Student: The target is NADH-quinone oxidoreductase from Thermotogota: MSPEDREREFLDDLKEKIKILSAKKRRIYFRVEPENIVEVAGYLFEKGLRLSTISALENYEGFELVYHFSDDGTGKYYCPKVFVPIDDPKVPTIANIIAGAKWIEREIGELFGLTFVKHPSPKPLLLEDNPEIPKTPLRVKRREHE

The starting minibinder has 90 residues: GLRRVRFIVSKPVRDPDGDPVIVRYRIMPADEDDPGLFEVIVTVLDEDGDELIGDEVIVVDLAELKEQVDAIEDPDLKMALSDFIEDFAQ

Computed backbone of the complex, before any changes:
């Protein structure tokens, strides 16, 4: 399937839930209402796209969240944009279906005061511990101050 | 109060020693009297969210910001920051 055919399939399957905002050579952005983000993100994830990160922009009207899904096989990004009004700063979490979102959403929520509804609040774990690096969170350190 | 645009993106990456770290970019207007200048704050965090390298702050115009972003090695982080630059420049 060509990259263009793959893009067409995604946009057609999602057509009831998205509005195209811009389509660039390697990136496509689309508006998604907050109540639809879990379904849209789940679809993209099931199609094999990787959530690379979430970015957030605050202005006086509210918050623009951009979910950056990478299609590593084609080099294209598919990016839902969700607007969250300042007066009702709530958006459903995607972290229950995409574990990689957990830490990012918690950070954004803490910094901007957004509520990611039903967020699984455990501390983020880095996606992969490197067992060849002997790291302890607390180094054994003698304090010769007595 | 002050009107300001605050942008954040964070991503796990590997430092030069191969250790997992999180790099956070925050971008805001540097001065409300000069809307062409940005304060860019870069923070490096460990896997627990504690700062390994404290906030590194630069003040740049849009062209300098593009240069900083073009120099980023992580392709995902570069793409996300490039998106911000392109949307702002429109």
């Amino acid at each position: 399937m060509s990259p263009e055919d793959r893009e067409r399939e995604f946009l057609d399957d999602l057509k009831e839930k998205i509005k195209i905002l811009s389509a660039k050579k390697r990136r496509i952005y689309f508006r998604v209402e907050p109540e639809n983000i879990v379904e849209v993100a789940g679809y993209l994830f099931e199609k094999g796209l990787r959530l690379s990160t979430i970015s957030a922009l605050e202005n006086y009207e509210g918050f623009e969240l951009v979910y950056h899904f990478s299609d590593d096989g084609t080099g294209k990004y598919y990016c839902p944009k969700v607007f969250v009004p300042i007066d009702d700063p709530k958006v459903p979490t995607i972290a229950n279906i995409i574990a990689g979102a957990k830490w990012i959403e918690r950070e954004i929520g803490e910094l901007f005061g957004l509520t990611f509804v039903k967020h699984p609040s455990p501390k983020p774990l880095l996606l992969e511990d490197n067992p060849e690096i002997p790291k302890t969170p607390l180094r054994v350190k003698r304090r010769e101050h007595e | 109060g002050l009107r300001r645009v605050r942008f954040i993106v964070s991503k796990p990456v590997r430092d030069p020693d191969g250790d997992p770290v999180i790099v956070r970019y925050r971008i805001m207007p540097a001065d409300e009297d000069d809307p062409g200048l940005f304060e860019v704050i870069v923070t490096v965090l460990d896997e627990d969210g504690d700062e390994l390298i404290g906030d590194e702050v630069i003040v740049v115009d849009l062209a300098e910001l593009k240069e900083q972003v073009d120099a980023i090695e992580d392709p995902d982080l570069k793409m996300a920051l490039s998106d911000f630059i392109e949307d702002f420049a429109q």

Where do they meet?

Tutor: Every structure and binding effect here is computed, not measured. The binder's first strand pairs with the target's backbone at Ala56 and Glu58, beside a target helix bearing Trp103, Glu107, Leu111 and Phe112. The binder's second helix lies across the target's sheet, near its Lys24, Arg27, Arg50 and Lys81. This design is our first baseline.

Student: Does changing serine 10 to histidine and aspartate 19 to isoleucine reduce the binder's affinity?

Tutor: Yes, predicted affinity falls. His10 keeps the backbone hydrogen bond to target Thr53 but loses serine's bond to Glu107, and the binder shifts. Position 19 makes no steady contact, so the bulkier ring is the likelier cause.

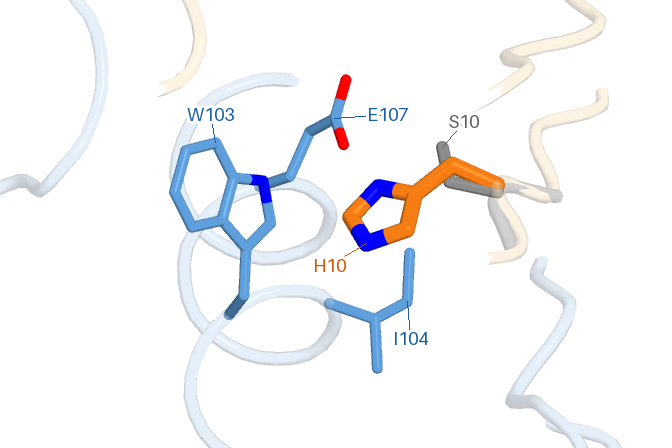
Serine 10 to histidine, overlaid on the new pose near target Trp103 and Glu107, with the old side chain gray, the new orange and target residues blue. In every panel, a dashed line is a polar contact in that particular model; the description keeps to bonds found in a majority of the models.

Student: Characterise the effect of phenylalanine 7 to asparagine, valine 9 to glutamate and serine 82 to tyrosine.

Tutor: Very unfavourable: predicted binding suffers badly, and no reliable complex emerges. Phe7 and Val9 cover target Thr53, Ser55 and Leu57, a fit that polar replacements probably spoil. Ser82 only grazes the target.

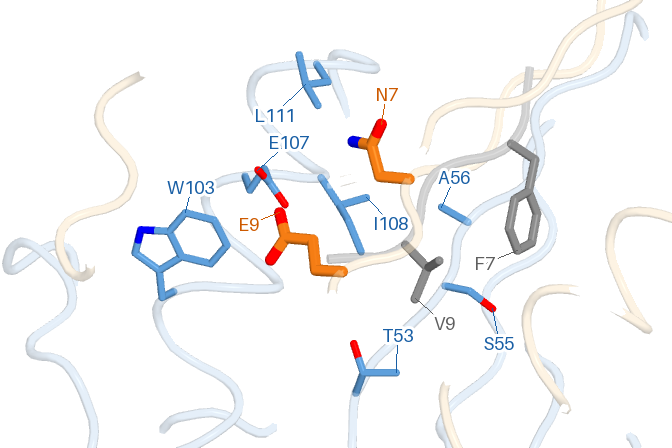
Phenylalanine 7 to asparagine and valine 9 to glutamate, overlaid on the baseline pose near target Thr53 and Ser55.

Student: Would you expect isoleucine 8 to phenylalanine and aspartate 76 to asparagine to loosen the hold?

Tutor: Yes, the modelled hold loosens greatly. Phe8 still meets the target helix, but the binder moves, perhaps to accommodate the ring. Asn76 loses the salt bridge to target Arg50. Either could contribute.

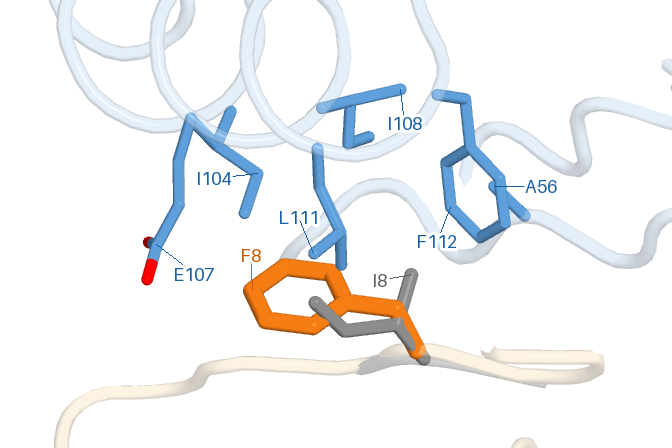
Isoleucine 8 to phenylalanine among target Ile108, Leu111 and Phe112.

Student: How do arginine 24 to tyrosine and glutamate 47 to arginine change affinity?

Tutor: They are predicted to lower it sharply. Tyr24 touches target Glu107 but cannot replace arginine's salt bridge, a plausible cost. Position 47 also moves from target Leu126 to Leu127.

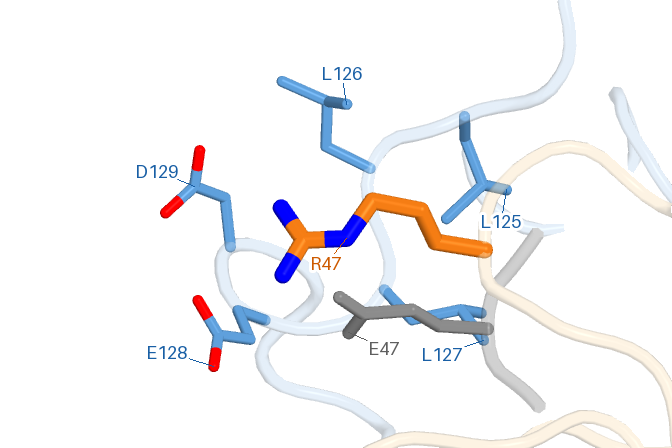
Glutamate 47 to arginine beside target Leu126 and Leu127.

Student: What happens with arginine 24 to histidine, glutamate 47 to glutamine and glutamate 86 to arginine?

Tutor: Predicted binding decreases steeply, with no dependable placement. The baseline's Arg24 pairs with target Glu107, and its Glu86 with target Lys24 and Arg27. Removing one charge and reversing the other probably undermines both pairings.

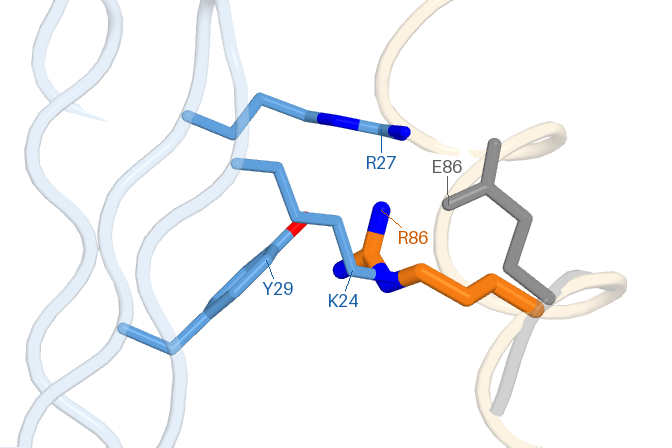
Glutamate 86 to arginine, overlaid on the baseline pose near target Lys24 and Arg27.

Student: Do valine 9 to phenylalanine, proline 20 to methionine and aspartate 83 to isoleucine reduce affinity?

Tutor: Yes, computed affinity drops. Phe9 keeps valine's partners, and position 20 stays out of steady contact. Ile83 reaches target Val66 and His68 but gives up the hydrogen bond to Tyr29, possibly a poor trade.

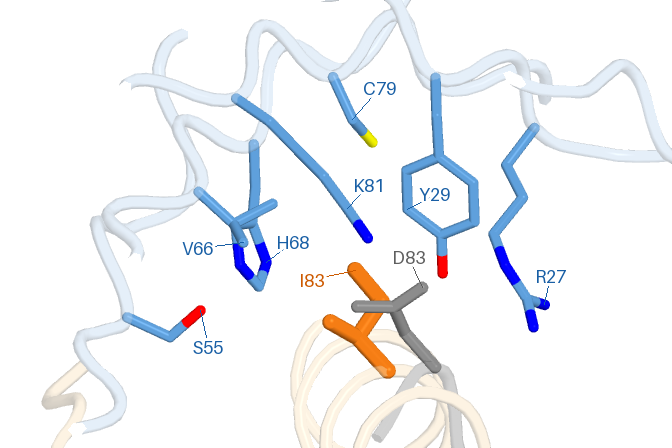
Aspartate 83 to isoleucine near target Tyr29, Val66 and His68.

Student: Characterise the effect of aspartate 17 to alanine with alanine 80 to asparagine.

Tutor: Strongly unfavourable in the prediction, which cannot place the variant confidently. Asp17 has no lasting target contact, whereas Ala80 rests against target His68, where asparagine may not fit.

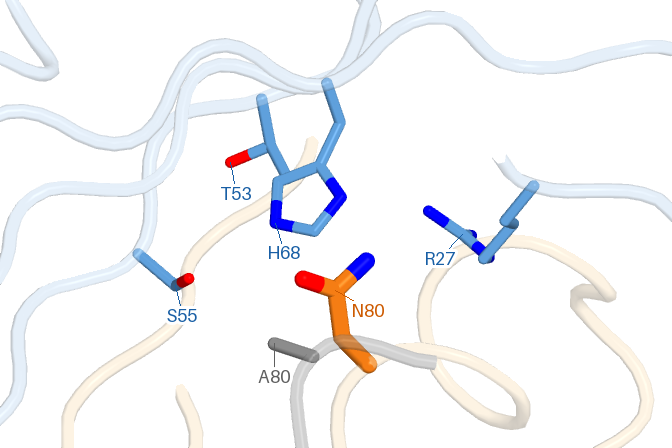
Alanine 80 to asparagine near target Thr53, Ser55 and His68.

Student: Would phenylalanine 7 to glutamine with alanine 80 to asparagine loosen the hold?

Tutor: Yes, the predicted hold is far weaker, again without a trustworthy pose. Suspicion of Asn80 grows, though removing the Phe7 ring from target Leu57 could also explain it.

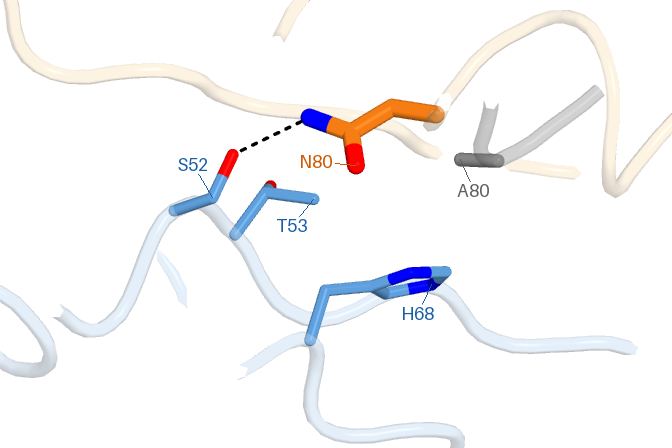
Alanine 80 to asparagine near target Ser52, Thr53 and His68.

Student: How do serine 10 to asparagine, proline 20 to isoleucine and methionine 79 to alanine change affinity?

Tutor: Expected affinity is much lower. Asn10 loses the hydrogen bond to target Glu107 and contact with Trp103. Ala79 gains a backbone bond to target Arg27 but loses methionine's packing there and against Tyr77. Both losses may matter; Ile20 finds no steady partner.

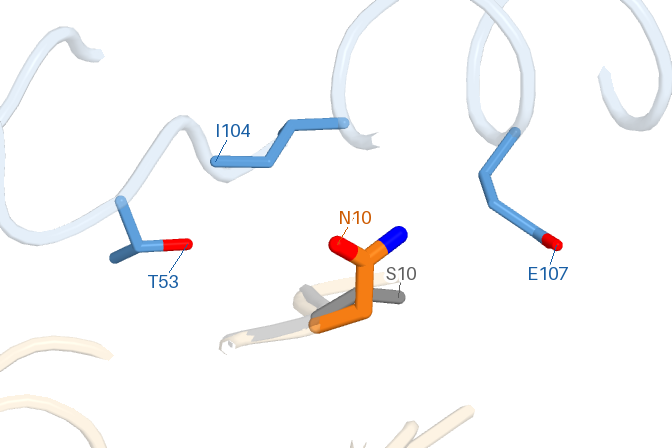
Serine 10 to asparagine, overlaid on the new pose near target Thr53 and Glu107.

Student: What happens with aspartate 19 to alanine, glutamate 47 to lysine and aspartate 76 to proline?

Tutor: Predicted binding stays about level, so the baseline stands. Pro76 gives up the salt bridge to target Arg50, while Lys47 gains a backbone hydrogen bond with target Leu127, perhaps compensating. Position 19 remains unengaged.

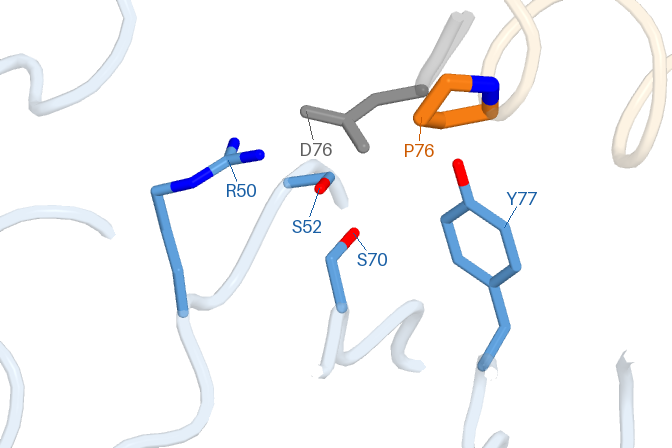
Aspartate 76 to proline near target Arg50, Ser52 and Tyr77.

Student: Do lysine 11 to leucine and aspartate 83 to threonine reduce affinity?

Tutor: No, they raise predicted affinity, and this variant becomes the baseline. Lys11 only brushes target Ser52, whereas Leu11 settles against Thr53. Thr83 reaches target Val66 and His68, like isoleucine, yet keeps the hydrogen bond to Tyr29. Having both a methyl and a hydroxyl may suit this spot, though neither change is isolated.

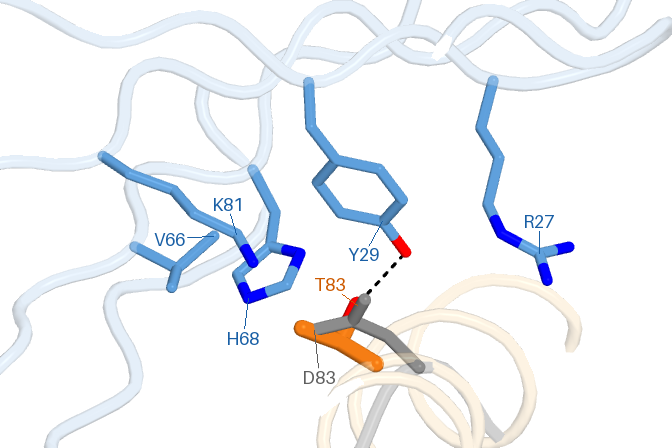
Aspartate 83 to threonine near target Tyr29, Val66 and His68.

Student: Characterise the effect of isoleucine 8 to leucine, leucine 37 to arginine and glutamate 47 to leucine.

Tutor: Favourable: modelled binding improves, and all three join the baseline. Leu8 keeps the strand pairing and adds target Ile108 to its contacts with Leu111 and Phe112. Position 47, without a steady partner in the previous baseline, now bonds backbone to backbone with target Leu126 and leans on Leu127. Better hydrophobic packing may explain the gain; position 37 stays off the interface.

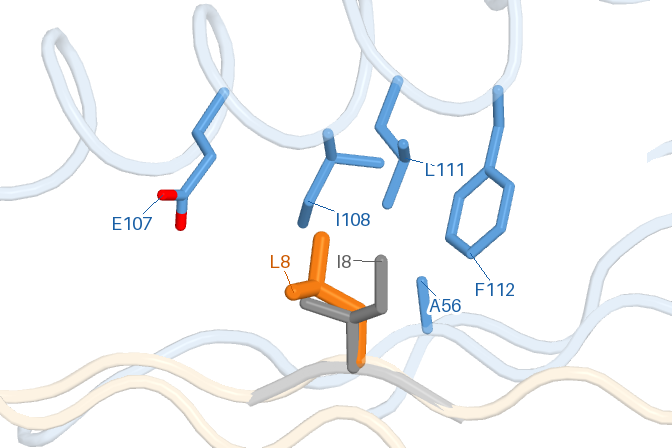
Isoleucine 8 to leucine, overlaid on the new pose near target Ile108, Leu111 and Phe112.

Student: Would leucine 11 to methionine, glycine 36 to isoleucine and phenylalanine 88 to methionine loosen the hold?

Tutor: No, the predicted hold is about the same, and none is kept. Met11 meets target Thr53 as leucine does, and the other positions have no steady contact either way.

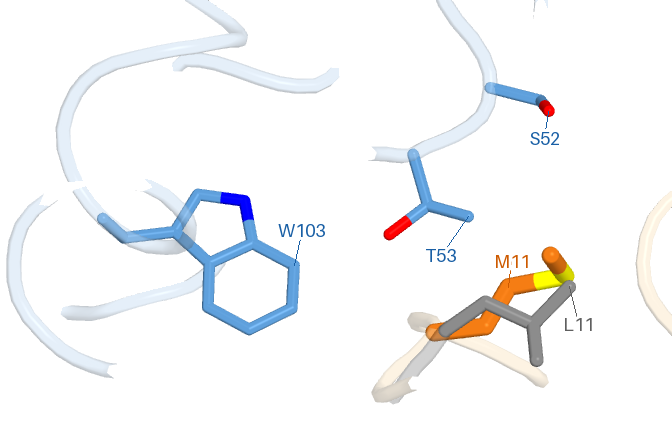
Leucine 11 to methionine beside target Thr53.

Student: How do proline 12 to lysine and proline 29 to arginine change affinity?

Tutor: They leave computed affinity roughly unchanged, so the baseline stays. Pro12 lies against target Leu127 and Ile133, while Lys12 merely skims Trp103; position 29 has no stable partner. A new contact between binder Arg3 and target Tyr60 may offset the loss.

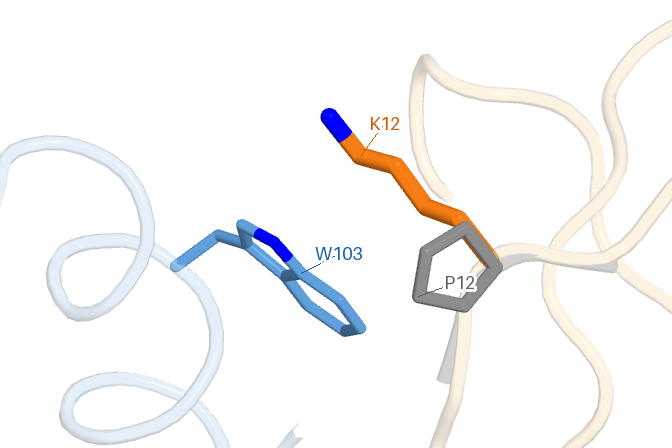
Proline 12 to lysine, overlaid on the new pose near target Trp103.

Student: What happens with arginine 6 to threonine and proline 75 to glutamine?

Tutor: Predicted binding stays roughly put, and neither carries forward. Thr6 loses the salt bridge to target Glu58 but retains the backbone bond, while Gln75 gains a hydrogen bond to target Arg26. That bridge may be dispensable, or compensated.

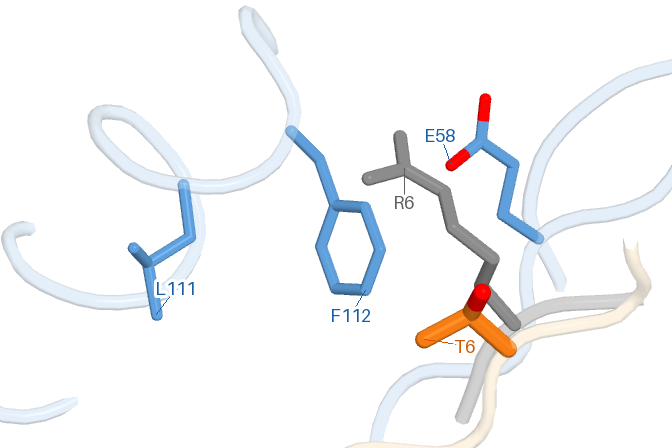
Arginine 6 to threonine near target Glu58 and Phe112.

Student: Do aspartate 17 to alanine and alanine 80 to lysine reduce affinity?

Tutor: Yes, predicted affinity plunges, with no convincing complex. Ala80 lightly touches target Thr53 and His68, probably leaving too little room for lysine. Asp17, lacking steady contact, is the weaker suspect.

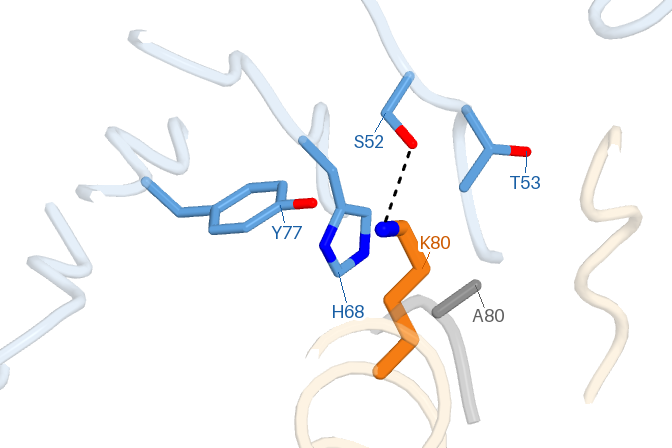
Alanine 80 to lysine near target Thr53 and His68.

Student: Characterise the effect of leucine 2 to arginine with aspartate 76 to leucine.

Tutor: Very unfavourable: computed binding suffers greatly. Arg2 loses a faint contact with target Tyr60. Leu76 still touches target Ser52 but loses the Arg50 salt bridge and the hydrogen bonds to Tyr77. That probably costs more, although the earlier proline variant suggests aspartate is replaceable in some settings.

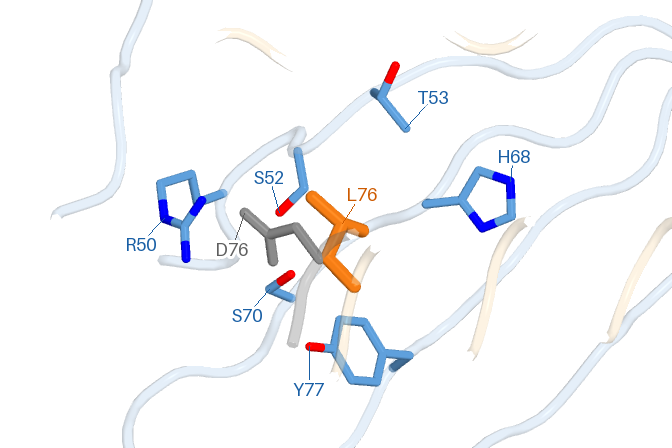
Aspartate 76 to leucine near target Arg50, Ser52 and Tyr77.

Student: Which design is best overall?

Tutor: The baseline carrying Leu8, Leu11, Arg37, Leu47 and Thr83, which has a confidently modelled interface and is predicted to bind far better than the start: GLRRVRFLVSLPVRDPDGDPVIVRYRIMPADEDDPGRFEVIVTVLDLDGDELIGDEVIVVDLAELKEQVDAIEDPDLKMALSTFIEDFAQ

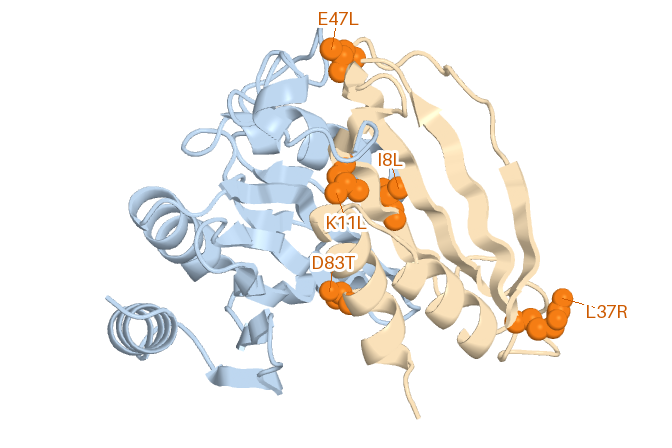
The final complex, with the target pale blue, the binder pale orange and changed side chains as orange spheres.

Student: What does this target want from a binder?

Tutor: The predictions favour a paired binder strand with hydrophobic side chains at 7, 8, 9 and 11, plus small Ser10 and positive Arg24 to engage target Glu107. They also favour Leu47 against the target's leucine-rich loop. On the binder's helix, they favour Asp76 and Glu86 facing positive target residues, methionine at 79 for packing, tiny alanine at 80, and threonine at 83 to both pack and hydrogen bond. Positions 6 and 12 appear more tolerant.

They argue against polar replacements at 7 and 9, an aromatic ring at 8, larger residues at 10 or 80, and losing the charge at 24 or reversing it at 86. Since every variant combines changes, each preference remains an inference.